Side-chain changes in a nanobody against a Streptomyces MORN repeat variant

The starting design is a 117-residue nanobody (VHH) that rests all three of its CDR loops against the target, a MORN repeat variant from Streptomyces.

Target sequence: MTSPKRIDIDDPEVDMDGGGNLSYKGEPFTGEVAEYAGDSLISLDEYADGVLHGKSQEWHLNGTLSSAGRAKHGHPVGTWKQWHPNGSIASERVFAAAGRTMLSDRAWDENGNLTREWQRNTD

Starting nanobody: EVQLVESGGGLVQPGRSLTLSCAASGSTVSLKPMGWYRQAPGKQRELVAAIIIRDTTYADSVKGRFTISRDNAKNSIYLQMNSLRPEDTALYYCARLIFPNGGLAYWGQGTQVTVSS

Modelled complex:
């Protein structure tokens, strides 16, 4: 098993078109795309053939996870979570397995109090 | 942490101009899709303008009046709003889009623009 190729989003050879298709040195990129703040990794996204596909992760500057979920063919799928810098859950959004459709959305403040809740009406 | 701070809102007369600013921290915005959204009382939040690297998109209601721009050195985006109308009154939000189609984003707290009729 080989590690996937990882590139820095700030690399001058990285380009992204209006549809979010990412190329590296003029070719659709497959691998991991990282963003750094100084030496700290703050974003890591998986791409396949230039399209966001796979894991998508972001971190607060204090090193704790700020966002995590999965994409399929450029769209969010499944459960997407975001966290406050103190590590408590800030939001949870659920997308259909086929993507594009949000099924539910919940949000919490830093003390764990629910502040937003919505669920798609199936009626 | 990604933080987006909007500024530049205020109360203005119809026909006047405002420039909104959005300063980002905790992430660079140089290649990230960014946008301005607005929410008027009793209405849903709507896209006003978006910028993806160099490509820009505008809502039909603001085309020709509003201009989005990006200053990578200041890690900021701007919205130049000319010929303001009372229907432009809204809370304006800066967004860093995780998906270019706007399905998931980091949001600022907003800056109020009020255009007196």
């Amino acid at each position: 098993m080989t590690s996937p190729k990882r590139i820095d989003i700030d690399d001058p050879e990285v380009d992204m078109d209006g549809g979010g298709n990412l190329s590296y040195k003029g070719e659709p990129f497959t691998g991991e795309v990282a963003e750094y703040a100084g030496d700290s990794l703050i974003s890591l996204d998986e791409y396949a053939d230039g399209v966001l596909h796979g894991k998508s992760q972001e971190w607060h500057l204090n090193g704790t996870l700020s966002s995590a979920g999965r994409a399929k063919h450029g769209h969010p799928v499944g459960t997407w979570k975001q966290w406050h810098p103190n590590g408590s859950i800030a939001s949870e959004r659920v997308f259909a397995a086929a993507g594009r459709t949000m099924l539910s959305d919940r949000a919490w403040d830093e003390n764990g109090n629910l502040t937003r809740e919505w669920q798609r009406n199936t009626d | 942490e990604v933080q987006l701070v909007e500024s530049g809102g205020g109360l203005v007369q119809p026909g006047r101009s405002l420039t909104l600013s959005c300063a980002a921290s905790g992430s660079t915005v140089s290649l990230k899709p960014m946008g301005w959204y607005r929410q008027a009382p009793g209405k849903q939040r709507e896209l006003v303008a978006a910028i993806i690297i160099r490509d820009t998109t505008y809502a039909d209601s603001v085309k020709g009046r509003f201009t989005i721009s990006r200053d990578n050195a200041k890690n900021s985006i701007y919205l130049q709003m000319n010929s303001l109308r009372p229907e432009d009154t809204a809370l304006y939000y800066c967004a860093r889009l995780i998906f270019p189609n706007g399905g998931l984003a980091y949001w600022g707290q907003g800056t109020q623009v009020t255009v007196s009729s």

Structures and outcomes alike are computed, with each effect judged by how a predicted interface scores and nothing measured at the bench. Residues are numbered sequentially along each chain, without an antibody numbering scheme.

In CDR3, binder F99 nestles among target L52, A71, G74, H75, P76 and W80. Binder I98 and L104 also lean on target W80, while binder R96 forms a salt bridge with target E58. CDR1 meets target I9 and E35, and CDR2 lies against target M16 and G18. Every change is made in the binder, on the best design so far, called the parent.

Variant 1. Binder I53, in CDR2, touches target M16. What does I53L do?

Result: The score is essentially unchanged, and the starting design remains the parent. L53 lies against target D15 instead, so the similar side chain seems to trade one contact for another of equal worth.

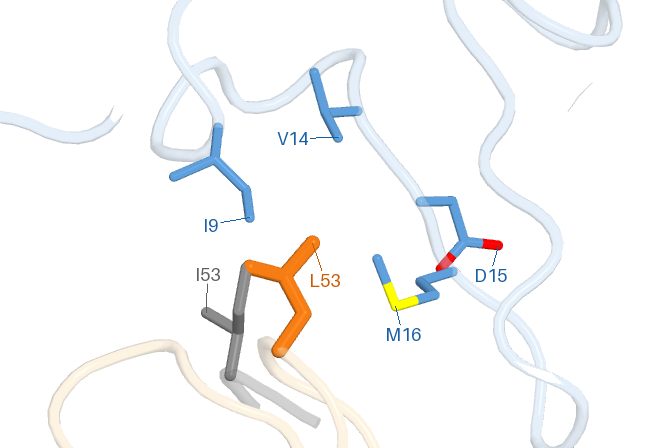
I53L near target I9, V14, D15 and M16, with the old binder laid onto the new pose, the old side chain gray, the new one orange and target residues blue. Throughout, dashed lines are the polar contacts of just the one model drawn; the text counts only contacts that most of the models share.

Variant 2. Binder I53 touches target M16, and F99 occupies the pocket lined by target L52, P76, W80 and their neighbors. How do I53D and F99V fare together?

Result: The variant scores about level with the parent and is not kept. Its placement on the target is uncertain, so contacts cannot explain the tie, which is weak evidence that either change is harmless.

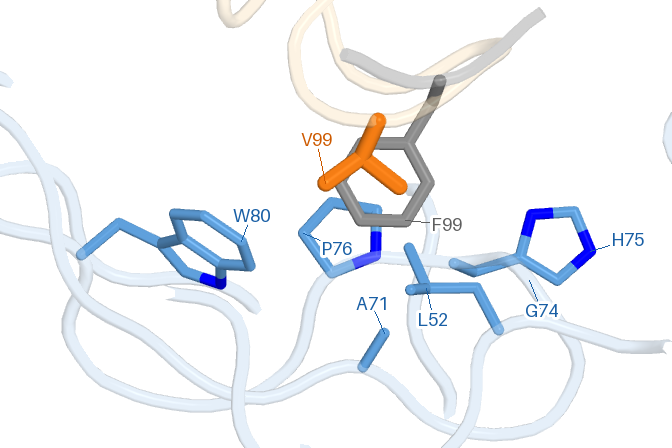
F99V with target L52, A71, G74, H75, P76 and W80.

Variant 3. Binder D55, in CDR2, only grazes target D17 and G18. What follows from D55T?

Result: The modelled interaction gets stronger, and this variant becomes the parent. T55 makes only faint contact with target D15. Elsewhere, binder K32 switches its salt bridge from target E35 to D45, and binder Y106 gains contact with target Q82. A likely reason for the gain is that removing a negative charge eases repulsion from target D15 and D17, which can act without close packing.

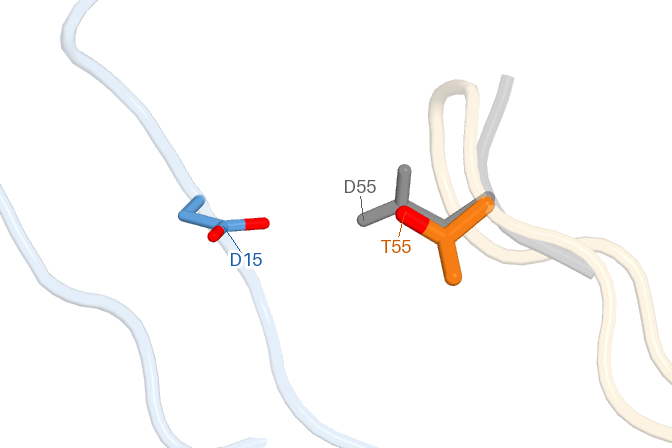
D55T beside target D15, with the old binder laid onto the new pose.

Variant 4. In this parent, binder L104 of CDR3 rests on target F95. What is the effect of L104I?

Result: The change is predicted to destabilize the complex greatly and is dropped. No reliable binding arrangement emerges. Isoleucine is as hydrophobic as leucine but branches closer to the backbone, which may spoil the fit or the shape of the loop.

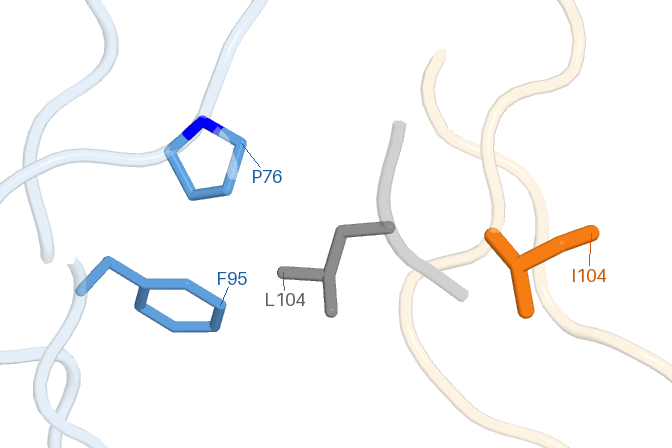
L104I with target P76 and F95, the variant laid onto the parent's pose.

Variant 5. Binder F99 contacts target L52, A71, G74, H75, P76 and W80. What happens when F99Y adds a hydroxyl to its ring?

Result: This variant is far inferior by the score, so the parent stays. The nanobody can no longer be placed with confidence. The largely nonpolar pocket probably offers the hydroxyl too little room or no hydrogen-bond partner.

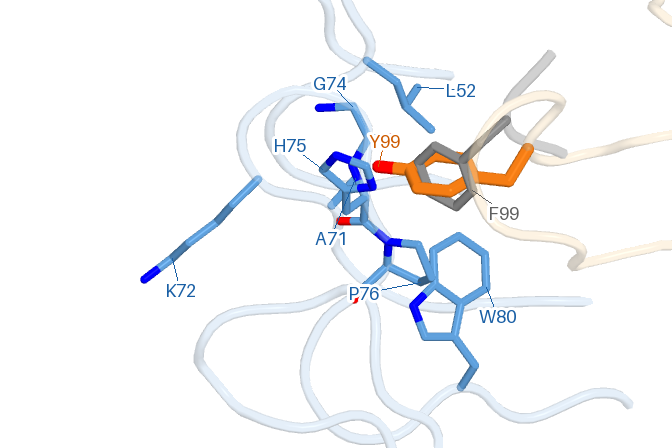
F99Y with target L52, A71, K72, G74, H75, P76 and W80.

Variant 6. Binder L31, in CDR1, lies against target I9 and D10, and its backbone hydrogen-bonds to target E35. How does L31R compare?

Result: Predicted stability holds steady, and the change is not adopted. R31 still touches target I9 and hydrogen-bonds to the backbone of target V14. Binder T28 and K32 gain polar contacts with target E35, and binder P100 meets target G19, but binder L104 and Y106 lose target F95 and Q82, respectively. The gains and losses may cancel.

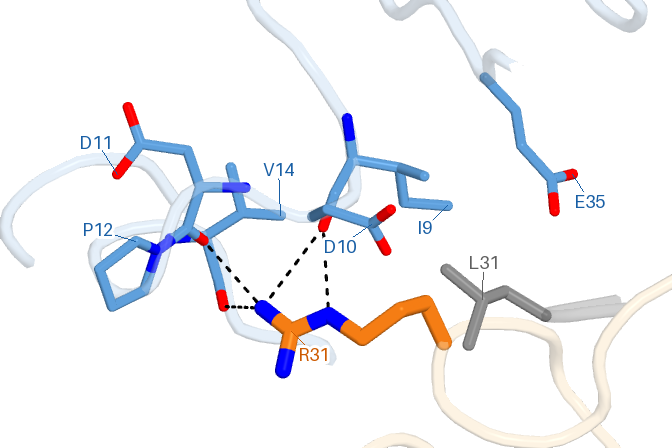
L31R with target I9, D10, D11, P12, V14 and E35.

Variant 7. Binder S27, in CDR1, just brushes target E58. What comes of removing its side chain with S27G?

Result: The modelled interaction is about as strong as before, and the parent stands. G27 skims target H60, and binder P33 gains contact with target M16. The serine apparently contributes little.

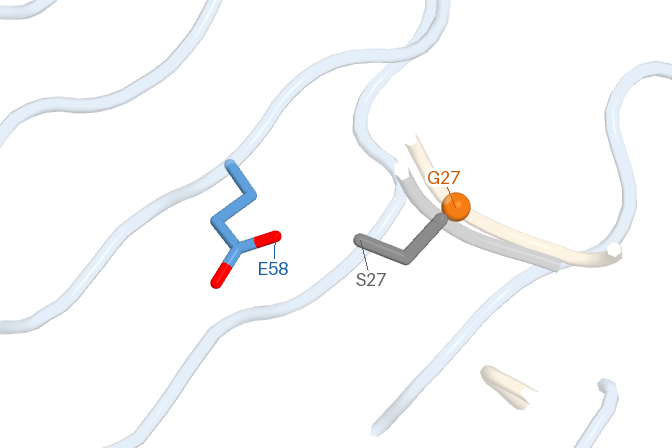
S27G beside target E58.

Variant 8. Binder P100, in CDR3, has only glancing contact with target G18, G19 and G20. How does P100F fare?

Result: It is neither superior nor inferior by the score, so proline stays. F100 spreads over those glycines and reaches target M16. The added contact brings no evident benefit, perhaps because the loop also loses proline's rigidity.

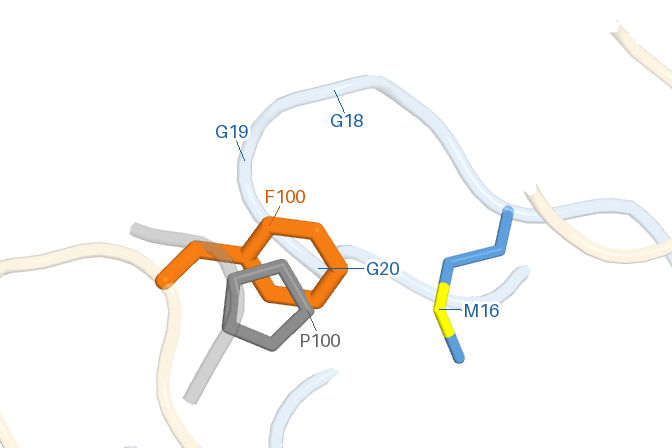
P100F with target M16, G18, G19 and G20.

Variant 9. Binder F99 sits among target L52, A71, G74, H75, P76 and W80. What does the larger ring system of F99W do?

Result: The modelled interaction gets much weaker, and the change is discarded. The prediction settles on no dependable pose. Tryptophan is plausibly too bulky for the space that phenylalanine fills.

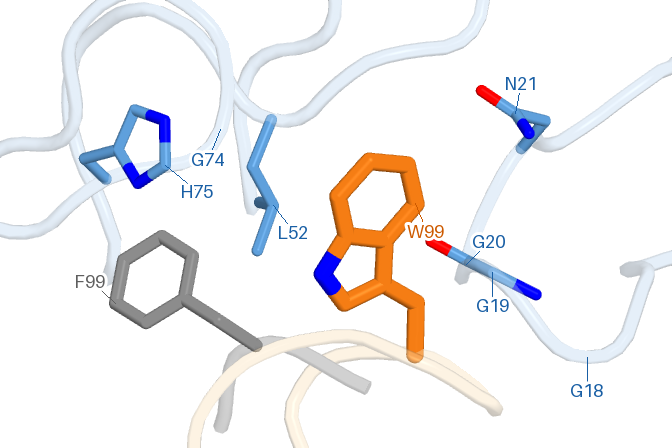
F99W with target G18, G19, G20, N21, L52, G74 and H75, the variant laid onto the parent's pose.

Variant 10. With binder F99 in that same pocket beside target L52 and W80, what does the small, polar replacement F99S do?

Result: A large destabilization is predicted, and the parent is retained. Again the pose is uncertain. Serine would leave the pocket mostly empty, presumably giving up the ring's hydrophobic packing.

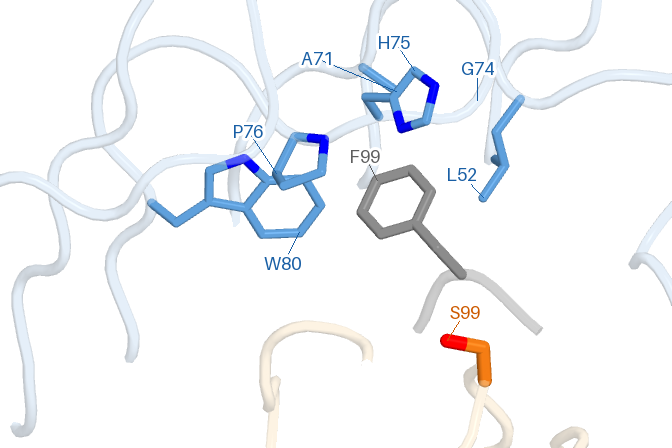
F99S with target L52, A71, G74, H75, P76 and W80, the variant laid onto the parent's pose.

Variant 11. Binder I53 now touches target I9 and M16, while G103, in CDR3, scarcely reaches target R100. What is the joint effect of I53L and G103Q?

Result: The pair is superior by the score, and both changes pass into the new parent. L53 lies along target V14, D15 and M16. Q103 hydrogen-bonds to target H75 and rests against both it and P76. Binder T55 gains a hydrogen bond to the backbone of target M16 and contact with D17, while binder P100 meets target G19. Since I53L was neutral earlier, the glutamine at the pocket's rim may matter more, but neither change is tested alone on this parent.

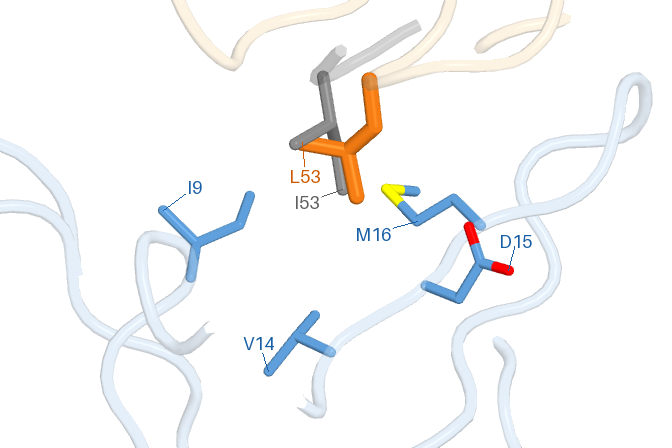
I53L with target I9, V14, D15 and M16.

Variant 12. Binder L31 contacts target I9 and D10, and N101, in CDR3, lightly brushes target G74 and H75. What do L31A and N101I do together?

Result: They are predicted to destabilize the complex, and neither is kept. A31 touches target I9 and E35, while I101 has only marginal contact with target H75 and R100. Reduced packing at position 31 or a poorly buried hydrophobic group at 101 could be responsible, and this variant cannot separate the two.

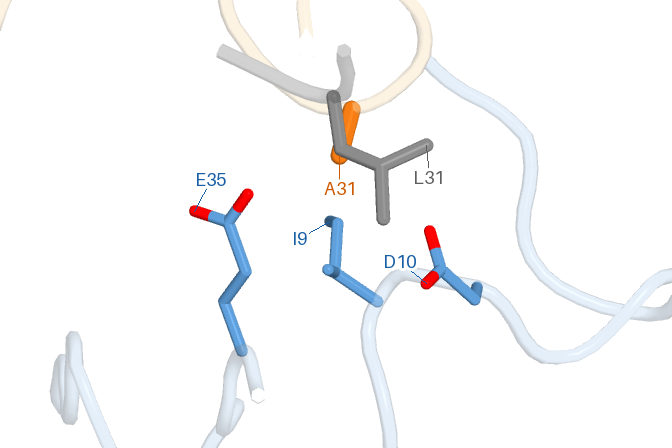
L31A with target I9, D10 and E35.

Variant 13. Binder R54, in CDR2, forms a salt bridge with target D15 and a hydrogen bond to the backbone of V14, and binder F99 fills its pocket beside target W80. How do R54K and F99Y fare?

Result: The score falls far below that of the parent, which stays. No trustworthy pose is found. F99Y alone was very costly earlier and could account for this, so the effect of lysine at 54 remains unknown.

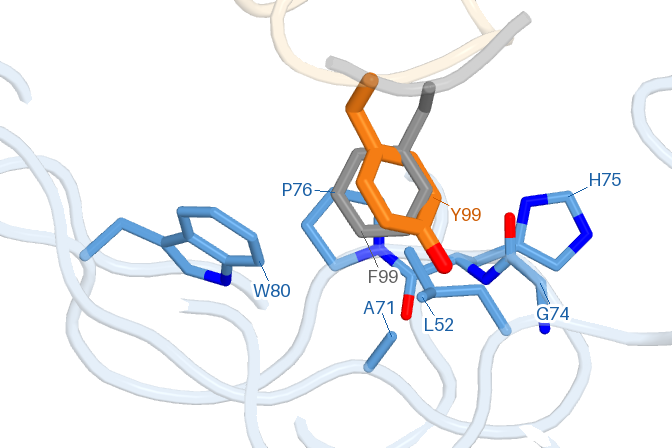
F99Y with target L52, A71, G74, H75, P76 and W80.

Variant 14. Binder L31 still rests on target I9 and D10. What does L31R do now that the parent carries L53 and Q103?

Result: The modelled interaction hardly shifts, and leucine stays. R31 keeps both contacts and adds a salt bridge to target D10, while binder L53 loses target V14. A surface salt bridge may return little more than the cost of pulling its charges away from water.

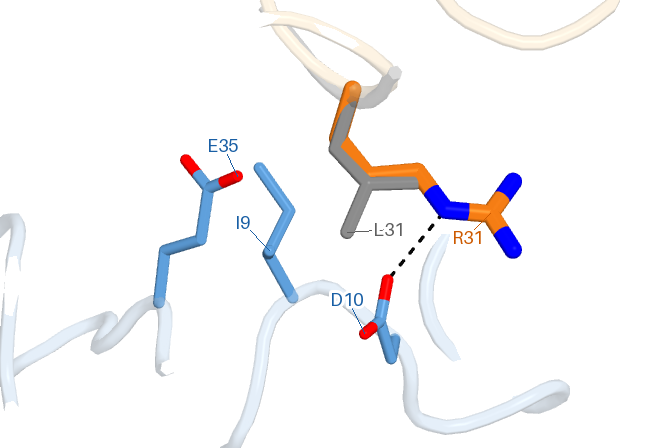
L31R with target I9, D10 and E35.

Variant 15. What if L31G removes the binder side chain that touches target I9 and D10?

Result: The variant roughly ties with the parent and is not carried forward. G31 hardly reaches target I9 and E35, so the leucine's packing seems dispensable. That makes N101I the likelier cause of the loss in variant 12, though it does not prove it.

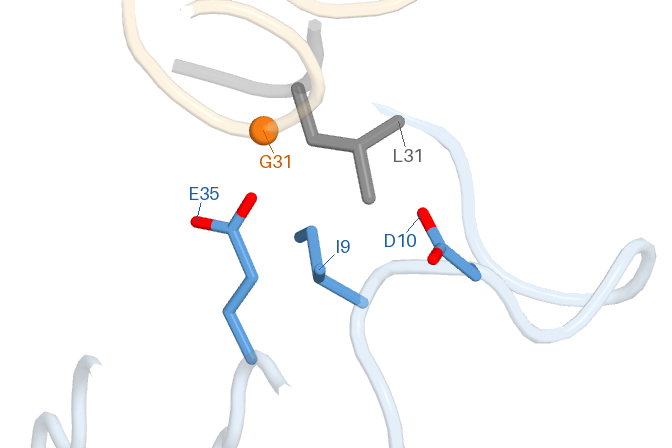
L31G with target I9, D10 and E35.

Variant 16. Binder P33, in CDR1, makes no consistent contact with the target. What is the effect of P33K?

Result: The change is predicted to stabilize the complex greatly, and this variant becomes the parent. K33 itself only grazes target M16 and D45, but its surroundings rearrange. Binder K32 gains a salt bridge with target D10 and packing against E35, giving up a hydrogen bond to target S43. Binder L53 gains target I9, while binder L31 loses target I9 and D10. The lysine's direct contacts do not explain so large an effect. Its positive charge may suit this acidic surface, and removing proline may let the loop settle differently.

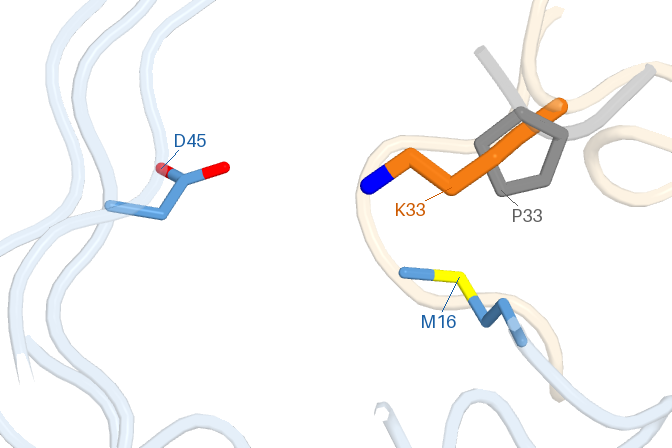
P33K with target M16 and D45.

Variant 17. Binder T28, in CDR1, makes faint contact with target I42 and L61. How does T28A compare?

Result: Predicted stability is about the same, and the parent is unchanged. A28 rests against target L61, which suggests that a methyl group serves about as well as threonine here.

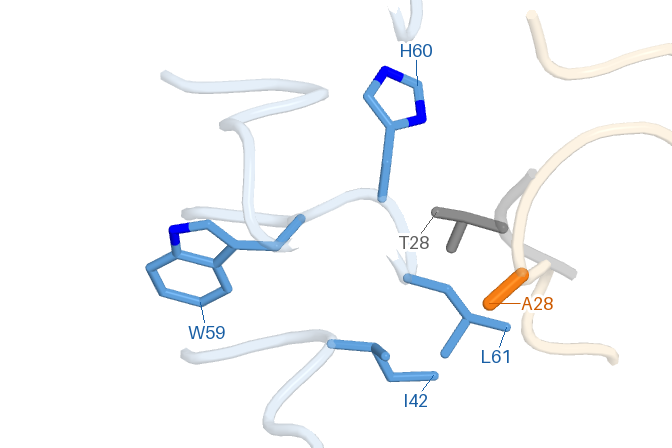
T28A with target I42, W59, H60 and L61.

The best design overall is variant 16, which carries P33K, I53L, D55T and G103Q. It is far superior to the start by the score, and its interface is predicted with confidence.

Final sequence: EVQLVESGGGLVQPGRSLTLSCAASGSTVSLKKMGWYRQAPGKQRELVAAIILRTTTYADSVKGRFTISRDNAKNSIYLQMNSLRPEDTALYYCARLIFPNGQLAYWGQGTQVTVSS

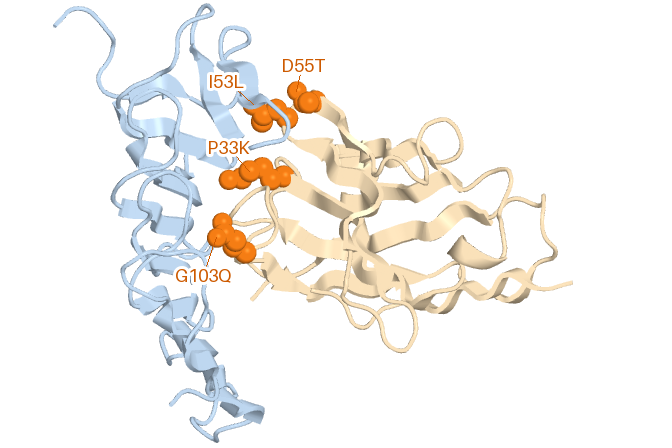
The whole final complex, with the target pale blue, the binder pale orange and the side chains that differ from the start as orange spheres.

The predictions favor a binder with a closely fitted hydrophobic CDR3. That means phenylalanine at 99 in the pocket around target L52, P76 and W80, and leucine at 104 against target W80 and R93. Tyrosine, tryptophan or serine at 99 and isoleucine at 104 are best avoided, and valine at 99, tried only in a pair, gives no reliable pose. Binder I98 on target W80 and binder R96 paired with target E58 support this region in the model, though neither is varied. Glutamine at 103, bonding to target H75, is favored in combination with leucine at 53 near target M16.

Along the target's acidic surface, the predictions favor positive or neutral polar side chains: lysine at binder position 33 in place of proline, and threonine at 55 in place of aspartate. Binder K32 and R54 fit this pattern, with salt bridges from the first to target D10 and E35 and from the second to target D15. Binder positions 27, 28, 31 and 100 accept the single changes tried without benefit, even when contacts are added, and asparagine is a safer choice than isoleucine at 101.